The target is a bacterial transcriptional regulator of the winged helix-turn-helix family. The site we are looking at is a short helix, the loops on either side of it and parts of neighbouring helices, and the binder is an antibody Fv.

Target sequence: MQSFCAQKLKTLADSTRLEVLELLMNGPKHVGEINAVLGLQQSLLSHHLKVLREEGFVTATRDGKAVLYQLDPAVERANAGKAIDLGCCLLSFESHR

Starting antibody: VH: QVQLQQSGADLVRPGASVKLSCTASGFTINKRYMHWVKQRPEQGLEWIGRIDPKNGETKYAPKFQDKATLTADTSSNTAYLQLSSLTSEDTAVYYCGRVDYKGSWGQGTTLTVSS VL: DIVMTQSQKLMSTSVGDRVSITCKASQIVSSIVAWYQQKPGQSPKPLIYLASNRHTGVPDRFTGSGSGTDFTLTINNVQSDDLADYFCLQDNSLPLTFGAGTKLELK

Predicted complex (target, then binder):
């Protein structure tokens, strides 16, 4: 399914969306927590979260009165949860920068 | 890589206005909130406000709402802080910056208000 | 406004010691707390974001912890280069607010 993998890679070809995913590899976060890290205009962050949600990378769930984002449970993980398995390739984030 | 260059020290009279500048390199300001902070020698750091340079939307701390005006010029990649009706209490170092994981602050601009 | 309280204004230490600098928020701020270091004549330098994440280039002897209202910056194996003022910042609610700072000096 090369077109399926290509669609996923097109979604991930954005530095902001990769930063969001890297942040969420370590567990759920509220939008405020995500943006405390990224410092983006609110509409820009909302756009990227929407794209990630529509492409099946993240879900939004209610936590009391707040909304949490997390990696979609359907996302395959590899390397003891340190990588995302896209089927045709693995997406790993560097553990040290 | 992310760098913020602030305008030089300024000496102004009470009652005047001043406009401080903050020019970014290594990123474009139109995607980031730009923040301004005041520091007096015996006070702490005080957040003045932030601007969304893309659309000019601002948020201010209540004590600065009638003192400060934030603007930005995305074509020159520069944020501005205007301070009006200056008094000796406005004598401080003013920083611009980003409050995020890649953020840093400018070198600061010393403003002295003296008769 | 959320008040960020750093109860100790001055801490004396020796090279090689462990020190802990505390910061208490007047309201819950989740984990949206940052720590800054400032040396005389310099701008504040970011150390920690989101309570516990080190900024790039910050030595691993700096660690942040806490959530909710109680936050701690711990410096293990203090070096002479670590003698500075340390400030917490909350970014959970506007206006952003800083602690008054804790000065770390050599004993």
């Amino acid at each position: 399914m090369q077109s399926f993998c290509a669609q996923k890679l097109k979604t991930l070809a954005d530095s902001t969306r990769l930063e969001v995913l890297e942040l969420l590899m370590n567990g759920p976060k509220h939008v405020g927590e995500i943006n405390a890290v990224l410092g983006l205009q609110q509409s820009l962050l909302s756009h990227h979260l929407k794209v990630l949600r529509e492409e099946g990378f993240v879900t939004a769930t209610r936590d009391g009165k707040a909304v949490l984002y997390q990696l979609d449970p359907a996302v395959e993980r590899a390397n003891a949860g340190k990588a995302i398995d896209l089927g045709c390739c693995l997406l790993s984030f560097e553990s040290h920068r | 890589q992310v760098q913020l260059q602030q305008s030089g020290a300024d000496l102004v009279r009470p009652g005047a206005s001043v406009k401080l500048s903050c020019t970014a390199s290594g990123f474009t300001i139109n995607k980031r909130y730009m923040h301004w902070v005041k520091q007096r020698p015996e006070q702490g750091l005080e957040w003045i406000g932030r601007i969304d340079p893309k659309n000019g939307e601002t948020k201010y701390a209540p004590k600065f709402q009638d003192k400060a005006t934030l603007t930005a010029d995305t074509s020159s990649n520069t944020a501005y802080l205007q301070l009006s009706s200056l008094t000796s209490e406005d004598t401080a170092v003013y920083y611009c910056g980003r409050v995020d994981y890649k953020g840093s602050w400018g070198q600061g601009t010393t403003l002295t208000v003296s008769s | 406004d959320i008040v960020m309280t750093q109860s100790q204004k001055l801490m004396s230490t020796s090279v090689g010691d462990r020190v802990s600098i505390t910061c208490k928020a007047s309201q819950i701020v989740s984990s949206i707390v940052a720590w800054y270091q400032q040396k005389p004549g310099q701008s504040p330098k970011p150390l920690i974001y989101l309570a516990s994440n080190r900024h790039t280039g910050v030595p691993d002897r700096f660690t942040g912890s806490g959530s909710g209202t109680d936050f701690t910056l711990t410096i293990n194996n203090v070096q002479s280069d670590d003698l500075a003022d340390y400030f917490c910042l909350q970014d959970n609610s506007l206006p952003l607010t800083f602690g008054a700072g804790t000065k770390l000096e050599l004993k």

All the structures and binding outcomes you will meet here come from computation, and none has been measured. Residues are numbered sequentially along each chain, without a standard antibody scheme. We make each variant from the best design so far, the reference, and compare the two.

## Variant 1: light-chain 30 and 91

We begin with light-chain Ser30Met and Asp91His, which together are expected to help greatly. In CDR-L1, serine hydrogen-bonds to target Glu33, whereas methionine lies against both Glu33 and His30. In CDR-L3, aspartate only grazes target Ala36, while histidine packs against it. Added packing and one less acid near a nonpolar patch may outweigh the loss of a salt bridge between heavy-chain Lys102 and target Glu19. Both mutations enter the reference.

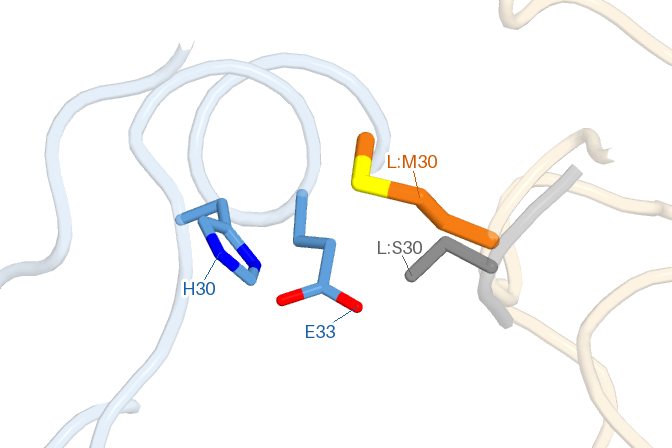
Light-chain Ser30Met beside target His30 and Glu33, with the old side chain gray, the new one orange and target residues blue. In every panel, a dashed line is a polar contact in that particular model; the text follows the consensus of the predictions, so the two can differ.

## Variant 2: heavy-chain 30 and 100, light-chain 49

Heavy-chain Asn30Leu and Asp100Asn, with light-chain Tyr49Asp, are expected to hurt badly. In the reference, heavy-chain Asn30 makes a backbone hydrogen bond to target Gln41, Asp100 rests on target Leu38, and light-chain Tyr49, a framework residue, covers target Val37. The variant has no reliable pose, so we cannot see what replaces these contacts. Putting a charge against valine is one plausible cost. The reference stays.

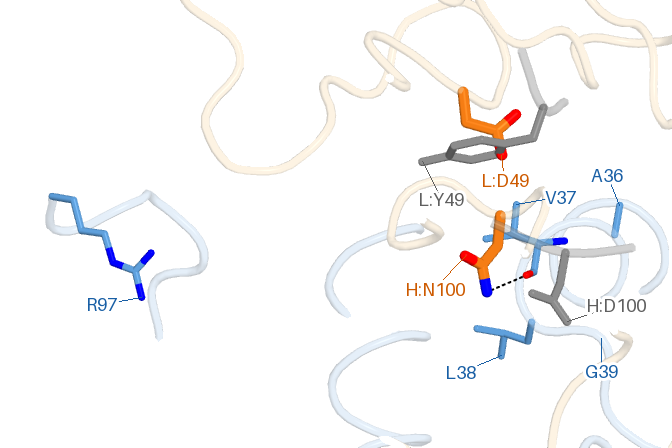
Heavy-chain Asp100Asn and light-chain Tyr49Asp, with target Ala36 to Gly39 and Arg97.

## Variant 3: heavy-chain 33, 52 and 101

Now take heavy-chain Tyr33Gly, Asp52Phe and Tyr101Lys, a combination expected to help. Glycine in CDR-H1 gives up tyrosine's packing on target Leu40 and Gln41 but makes a backbone hydrogen bond with Gly39. Phenylalanine in CDR-H2 takes over that packing, replacing aspartate's hydrogen bond to Gln41, which now bonds to heavy-chain Asn55 and Glu57. One ring may be making room for the other.

In CDR-H3, lysine keeps the backbone bond and packing with target Val37, while dropping tyrosine's contacts with Glu19, Leu38 and Arg97. Elsewhere, heavy-chain Asp100 reaches target Gly39, heavy-chain Asn30 lets go of Gln41, and light-chain Leu50 leaves Val37. We carry all three mutations forward.

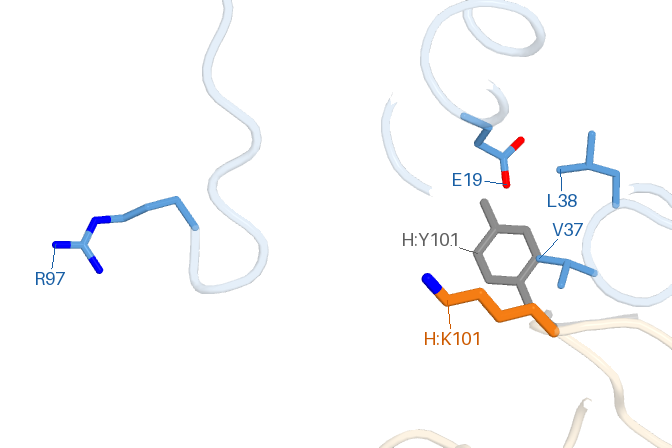
Heavy-chain Tyr101Lys with target Glu19, Val37, Leu38 and Arg97.

## Variant 4: heavy-chain 32 and 100

Heavy-chain Arg32Ile with Asp100Trp is expected to hurt severely. The reference's arginine hydrogen-bonds to the backbone of target Leu38 and leans on Leu40, while its aspartate fits against Leu38 and Gly39. Isoleucine cannot offer that side-chain bond, and tryptophan may be too bulky here. With no dependable pose, these remain guesses, and we keep neither.

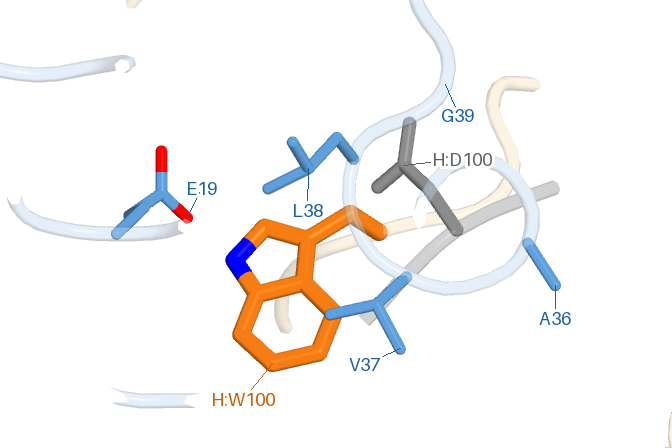
Heavy-chain Asp100Trp, laid onto the earlier design's pose, with target Glu19 and Ala36 to Gly39.

## Variant 5: heavy-chain 52 and 99, light-chain 50

With heavy-chain Phe52His and Val99Pro plus light-chain Leu50Phe, the changes are expected to hurt a great deal. Beforehand, heavy-chain Phe52 covers target Leu40 and Gln41, Val99 just brushes Ala36, and light-chain Leu50 in CDR-L2 sits against Lys29 and Glu33. Afterwards, the antibody cannot be placed with confidence. Histidine is more polar than phenylalanine and proline could distort CDR-H3, but we cannot assign blame. All three are dropped.

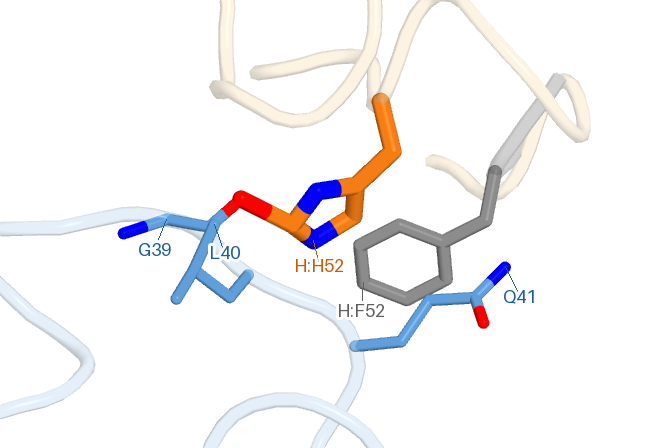
Heavy-chain Phe52His with target Gly39, Leu40 and Gln41.

## Variant 6: heavy-chain 101, light-chain 30

Pairing heavy-chain Lys101Val with light-chain Met30Tyr is expected to hurt. Valine preserves both the backbone bond and the packing with target Val37. Tyrosine, however, only skims target His30, Glu33 and Ala66, where methionine sits snugly on His30. A flexible chain may suit this edge better than a rigid ring, although valine could contribute too. The reference is unchanged.

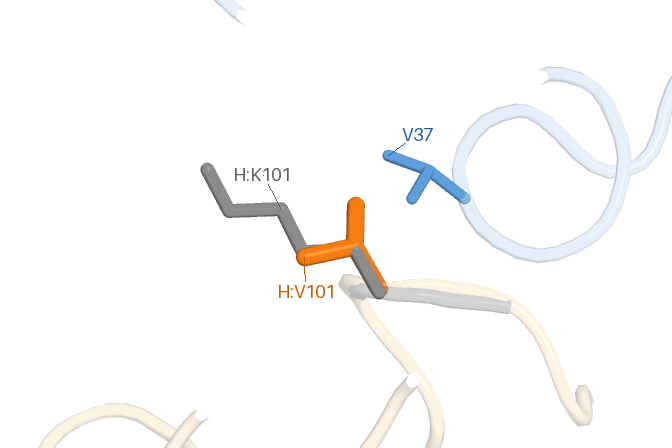
Heavy-chain Lys101Val beside target Val37.

## Variant 7: heavy-chain 32 and 101

Here heavy-chain Arg32Val accompanies Lys101Tyr, and the pair is expected to hurt considerably. The returning tyrosine regains its hydrogen bond and packing with target Glu19 and holds on to Val37, which light-chain Leu50 also touches again. Valine, though, hardly reaches target Leu38, Gly39 or Leu40. Losing arginine's bond to the Leu38 backbone looks the likelier cost, and we set the variant aside.

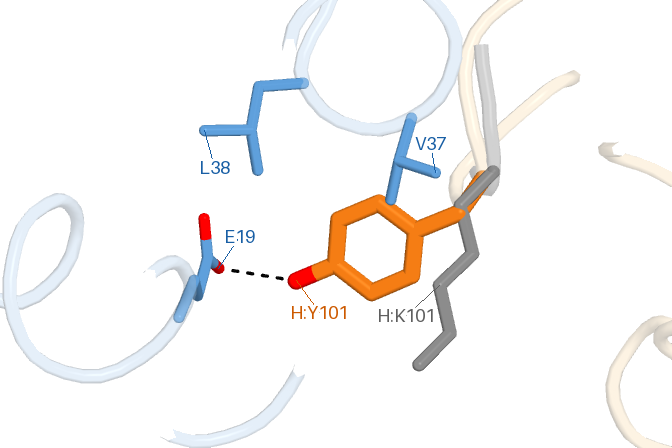
Heavy-chain Lys101Tyr with target Glu19, Val37 and Leu38.

## Variant 8: heavy-chain 32 and 52

Heavy-chain Arg32Asp and Phe52Arg are expected to hurt sharply. The modelled antibody adopts a different pose, with the new arginine forming a salt bridge to target Asp72 and the aspartate faintly touching target Arg53. Both old residues lay on target Leu40, so perhaps that loop is no longer held. Notice that a new salt bridge need not mean a better design. We stay with the reference.

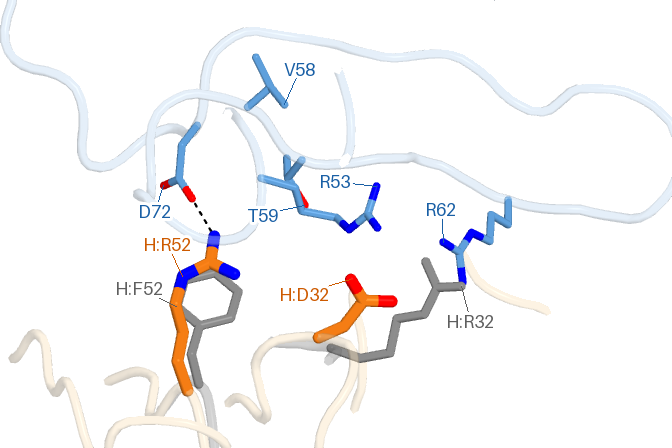
Heavy-chain Phe52Arg and Arg32Asp, with the old binder laid onto the new pose, near target Arg53, Arg62 and Asp72.

## Variant 9: heavy-chain 52, light-chain 91

Next come heavy-chain Phe52Asp and light-chain His91Asn, jointly expected to hurt. Aspartate still touches target Gln41 but misses Leu40, and heavy-chain Asn55 and Glu57 lose their bonds to Gln41. Asparagine makes no lasting contact where histidine met target Ala36, and light-chain Ile32 slips off that alanine too. The smaller polar side chains seem to leave nonpolar surface uncovered, so both rings stay.

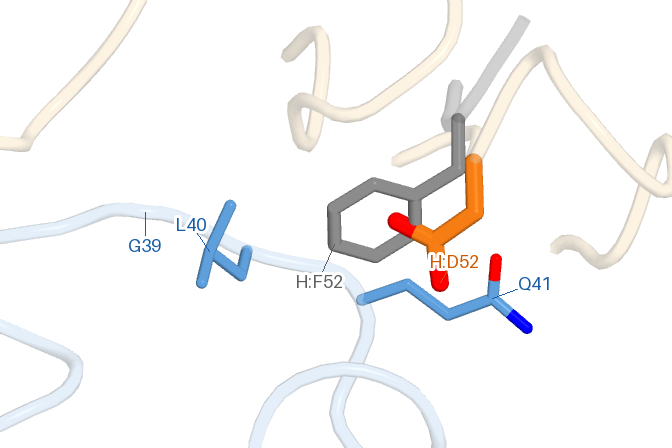
Heavy-chain Phe52Asp beside target Gly39, Leu40 and Gln41.

## Variant 10: heavy-chain 31 and 33

Together, heavy-chain Lys31Trp and Gly33Gln are expected to hurt markedly. Tryptophan retains lysine's contact with target Leu44 and adds packing and a backbone bond with Gln41. Glutamine keeps the backbone bond to target Gly39, presses against it and bonds to the Leu40 backbone. Yet heavy-chain Asn55 and Glu57 both release Gln41. The added bulk may disturb a better arrangement around this loop, and neither mutation is kept.

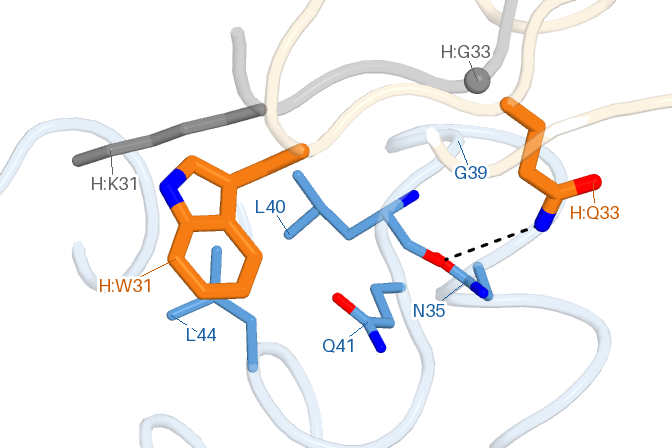
Heavy-chain Lys31Trp and Gly33Gln with target Asn35, Gly39, Leu40, Gln41 and Leu44.

## Variant 11: light-chain 30 and 50

Light-chain Met30Asn plus Leu50Tyr is expected to hurt heavily. The reference uses methionine against target His30 and leucine against target Lys29 and Glu33, but the variant yields no trustworthy pose. Asparagine offers less nonpolar surface, and tyrosine, like phenylalanine earlier, may be too large for leucine's place. We retain the reference.

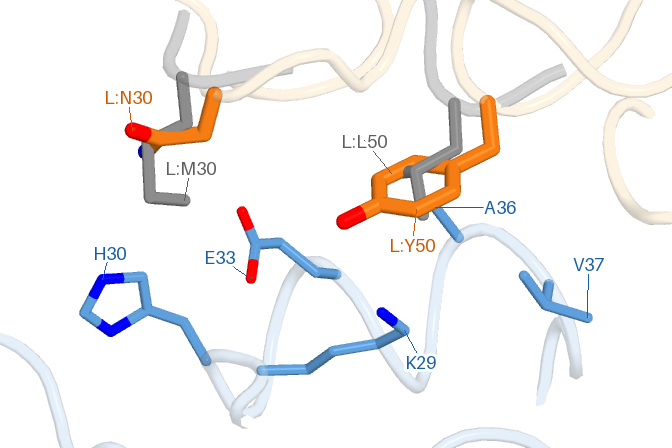
Light-chain Leu50Tyr and Met30Asn with target Lys29, His30, Glu33, Ala36 and Val37.

## Variant 12: heavy-chain 30, 55 and 102

Heavy-chain Asn30Ala, Asn55Thr and Lys102His are expected to make little difference. Neither residue at position 30 holds a steady contact. Threonine preserves asparagine's hydrogen bond to target Gln41 and adds some packing, while histidine bonds to target Glu19, which lysine no longer engages. Keeping a small polar partner for Gln41 may explain the tolerance. Without a gain, the reference stands.

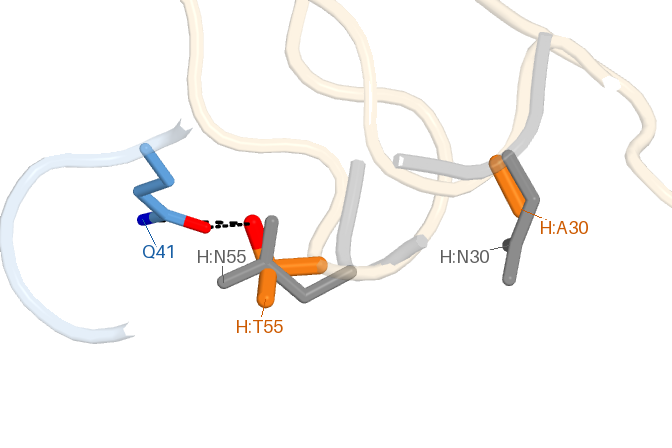
Heavy-chain Asn55Thr and Asn30Ala with target Gln41.

## Variant 13: heavy-chain 55, light-chain 31

Combining heavy-chain Asn55Lys with light-chain Ser31Phe is expected to hurt substantially. Lysine loses the hydrogen bond to target Gln41 and scarcely touches it. Phenylalanine, like the serine before it, is at the fringe of target Glu33. Set beside the threonine result, this suggests that heavy-chain position 55 needs a short hydrogen-bonding side chain, though the exposed ring may also cost something. We discard both.

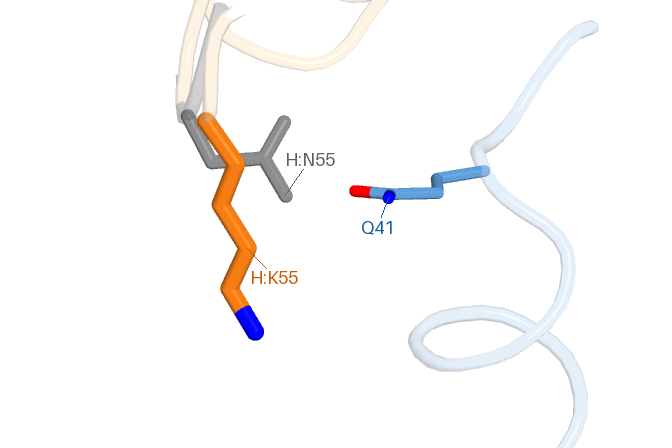
Heavy-chain Asn55Lys beside target Gln41.

## Variant 14: heavy-chain 57, light-chain 50

When heavy-chain Glu57Thr joins light-chain Leu50Arg, the pair is expected to hurt greatly. Glutamate bonds to target Gln41 in the reference, and threonine may be too short to do so. Arginine brings bulk and positive charge to leucine's spot beside target Lys29, although Glu33 is also near. No convincing pose emerges to test either idea, and the reference remains.

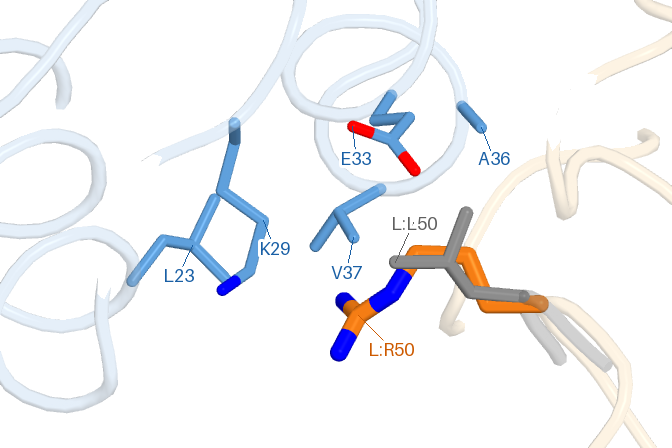
Light-chain Leu50Arg with target Leu23, Lys29, Glu33, Ala36 and Val37.

## Variant 15: heavy-chain 33 and 101

Consider heavy-chain Gly33Leu with Lys101Val, which is expected to hurt. Both keep their backbone bonds, to target Gly39 and Val37 respectively, and leucine adds packing on Gly39 and Leu40. Light-chain Leu50 picks up target Ala36 and Val37, while light-chain Ile32 loses Ala36. These contacts do not readily explain the decline. Leucine may crowd heavy-chain Phe52, or valine, shared with variant 6, may be responsible. Neither goes forward.

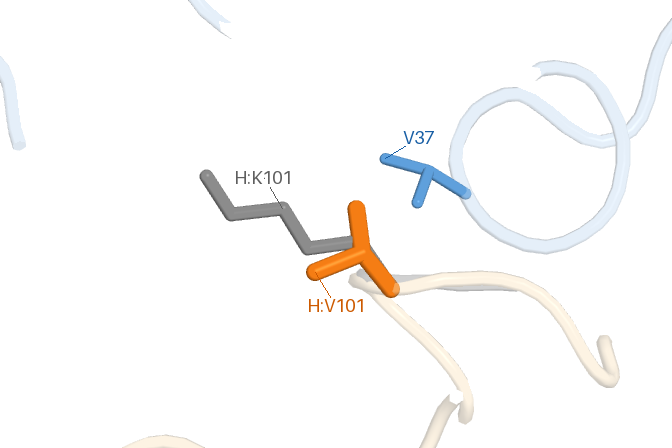
Heavy-chain Lys101Val next to target Val37.

## Variant 16: heavy-chain 54 and 98

Heavy-chain Lys54Glu and Arg98Tyr are expected to help. Neither position, in CDR-H2 and CDR-H3 respectively, steadily touches the target before or after, and heavy-chain Arg32 actually loses its packing on target Leu40. The contacts therefore give no explanation. Reduced positive charge or altered support for the loops is possible. This variant becomes the reference.

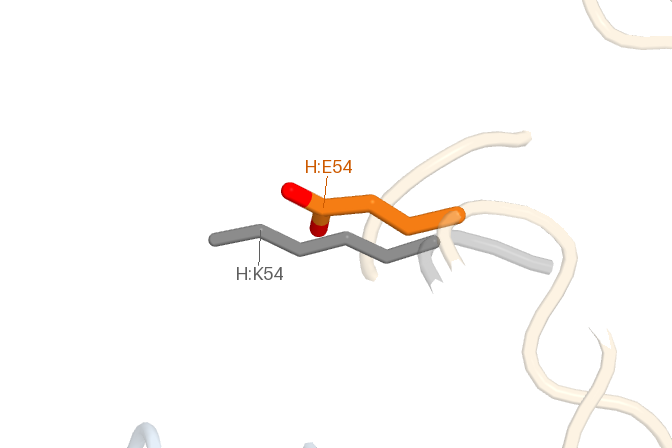
Heavy-chain Lys54Glu, with no target residue close enough to be drawn.

## Variant 17: heavy-chain 100, light-chain 49

Heavy-chain Asp100Glu and light-chain Tyr49Phe, both conservative mutations, are expected to hurt. The longer glutamate rests on target Val37 instead of Leu38 and Gly39, while phenylalanine covers Val37 just as tyrosine does. The shift suggests that length matters at heavy-chain position 100, though the missing tyrosine hydroxyl could also count. We keep the reference.

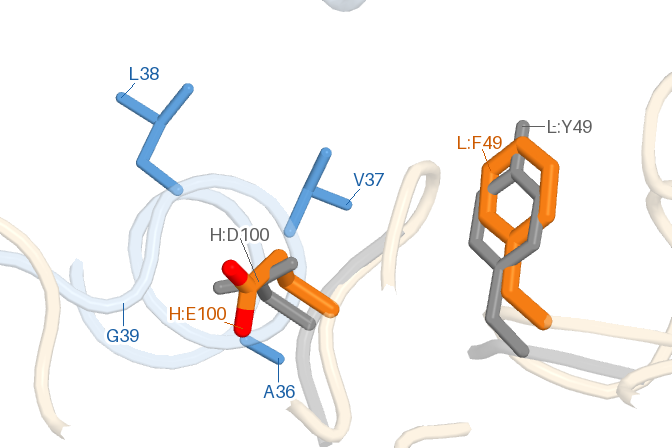
Heavy-chain Asp100Glu and light-chain Tyr49Phe with target Ala36 to Gly39.

## What the predictions favor

The best design is variant 16, with a confidently modelled interface and predicted binding far better than the start's. It carries heavy-chain Tyr33Gly, Asp52Phe, Lys54Glu, Arg98Tyr and Tyr101Lys, and light-chain Ser30Met and Asp91His.

Final antibody: VH: QVQLQQSGADLVRPGASVKLSCTASGFTINKRGMHWVKQRPEQGLEWIGRIFPENGETKYAPKFQDKATLTADTSSNTAYLQLSSLTSEDTAVYYCGYVDKKGSWGQGTTLTVSS VL: DIVMTQSQKLMSTSVGDRVSITCKASQIVMSIVAWYQQKPGQSPKPLIYLASNRHTGVPDRFTGSGSGTDFTLTINNVQSDDLADYFCLQHNSLPLTFGAGTKLELK

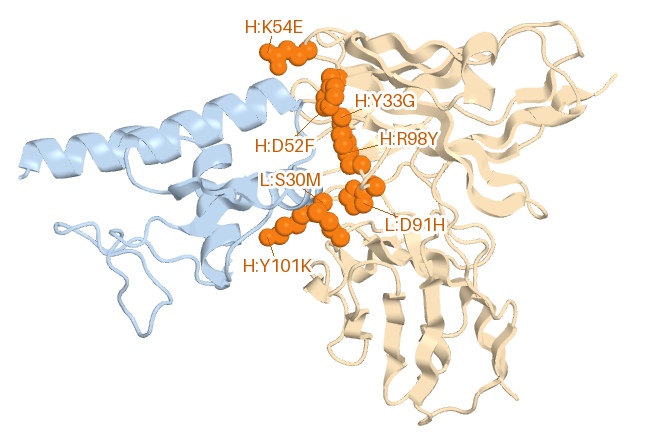
The whole final complex, with the target pale blue, the binder pale orange and side chains that differ from the start as orange spheres.

Because mutations always came in groups, each preference is an inference. On the heavy chain, the predictions favor backbone hydrogen bonds from Gly33 to target Gly39 and from Lys101 to target Val37. They favor an aromatic ring at position 52 over target Leu40 and Gln41, with a short polar residue at 55 and glutamate at 57 bonding to Gln41. A compact Asp100 fits target Leu38 and Gly39, and Lys31 covers Leu44.

On the light chain, they favor close packing along the target's helix and the loop before it: flexible Met30 on His30, aliphatic Ile32 on Gly32, Glu33 and Ala36, Leu50 on Lys29 and Glu33, and the rings of Tyr49 and His91 on Val37 and Ala36 respectively.

They argue against enlarging light-chain Leu50 or heavy-chain Asp100, adding bulk at heavy-chain 33 alongside Phe52, and replacing heavy-chain Arg32, even though it has no steady contact in the final model. Above all, they discourage giving up the hydrogen bonds to target Gln41 for extra contacts nearby.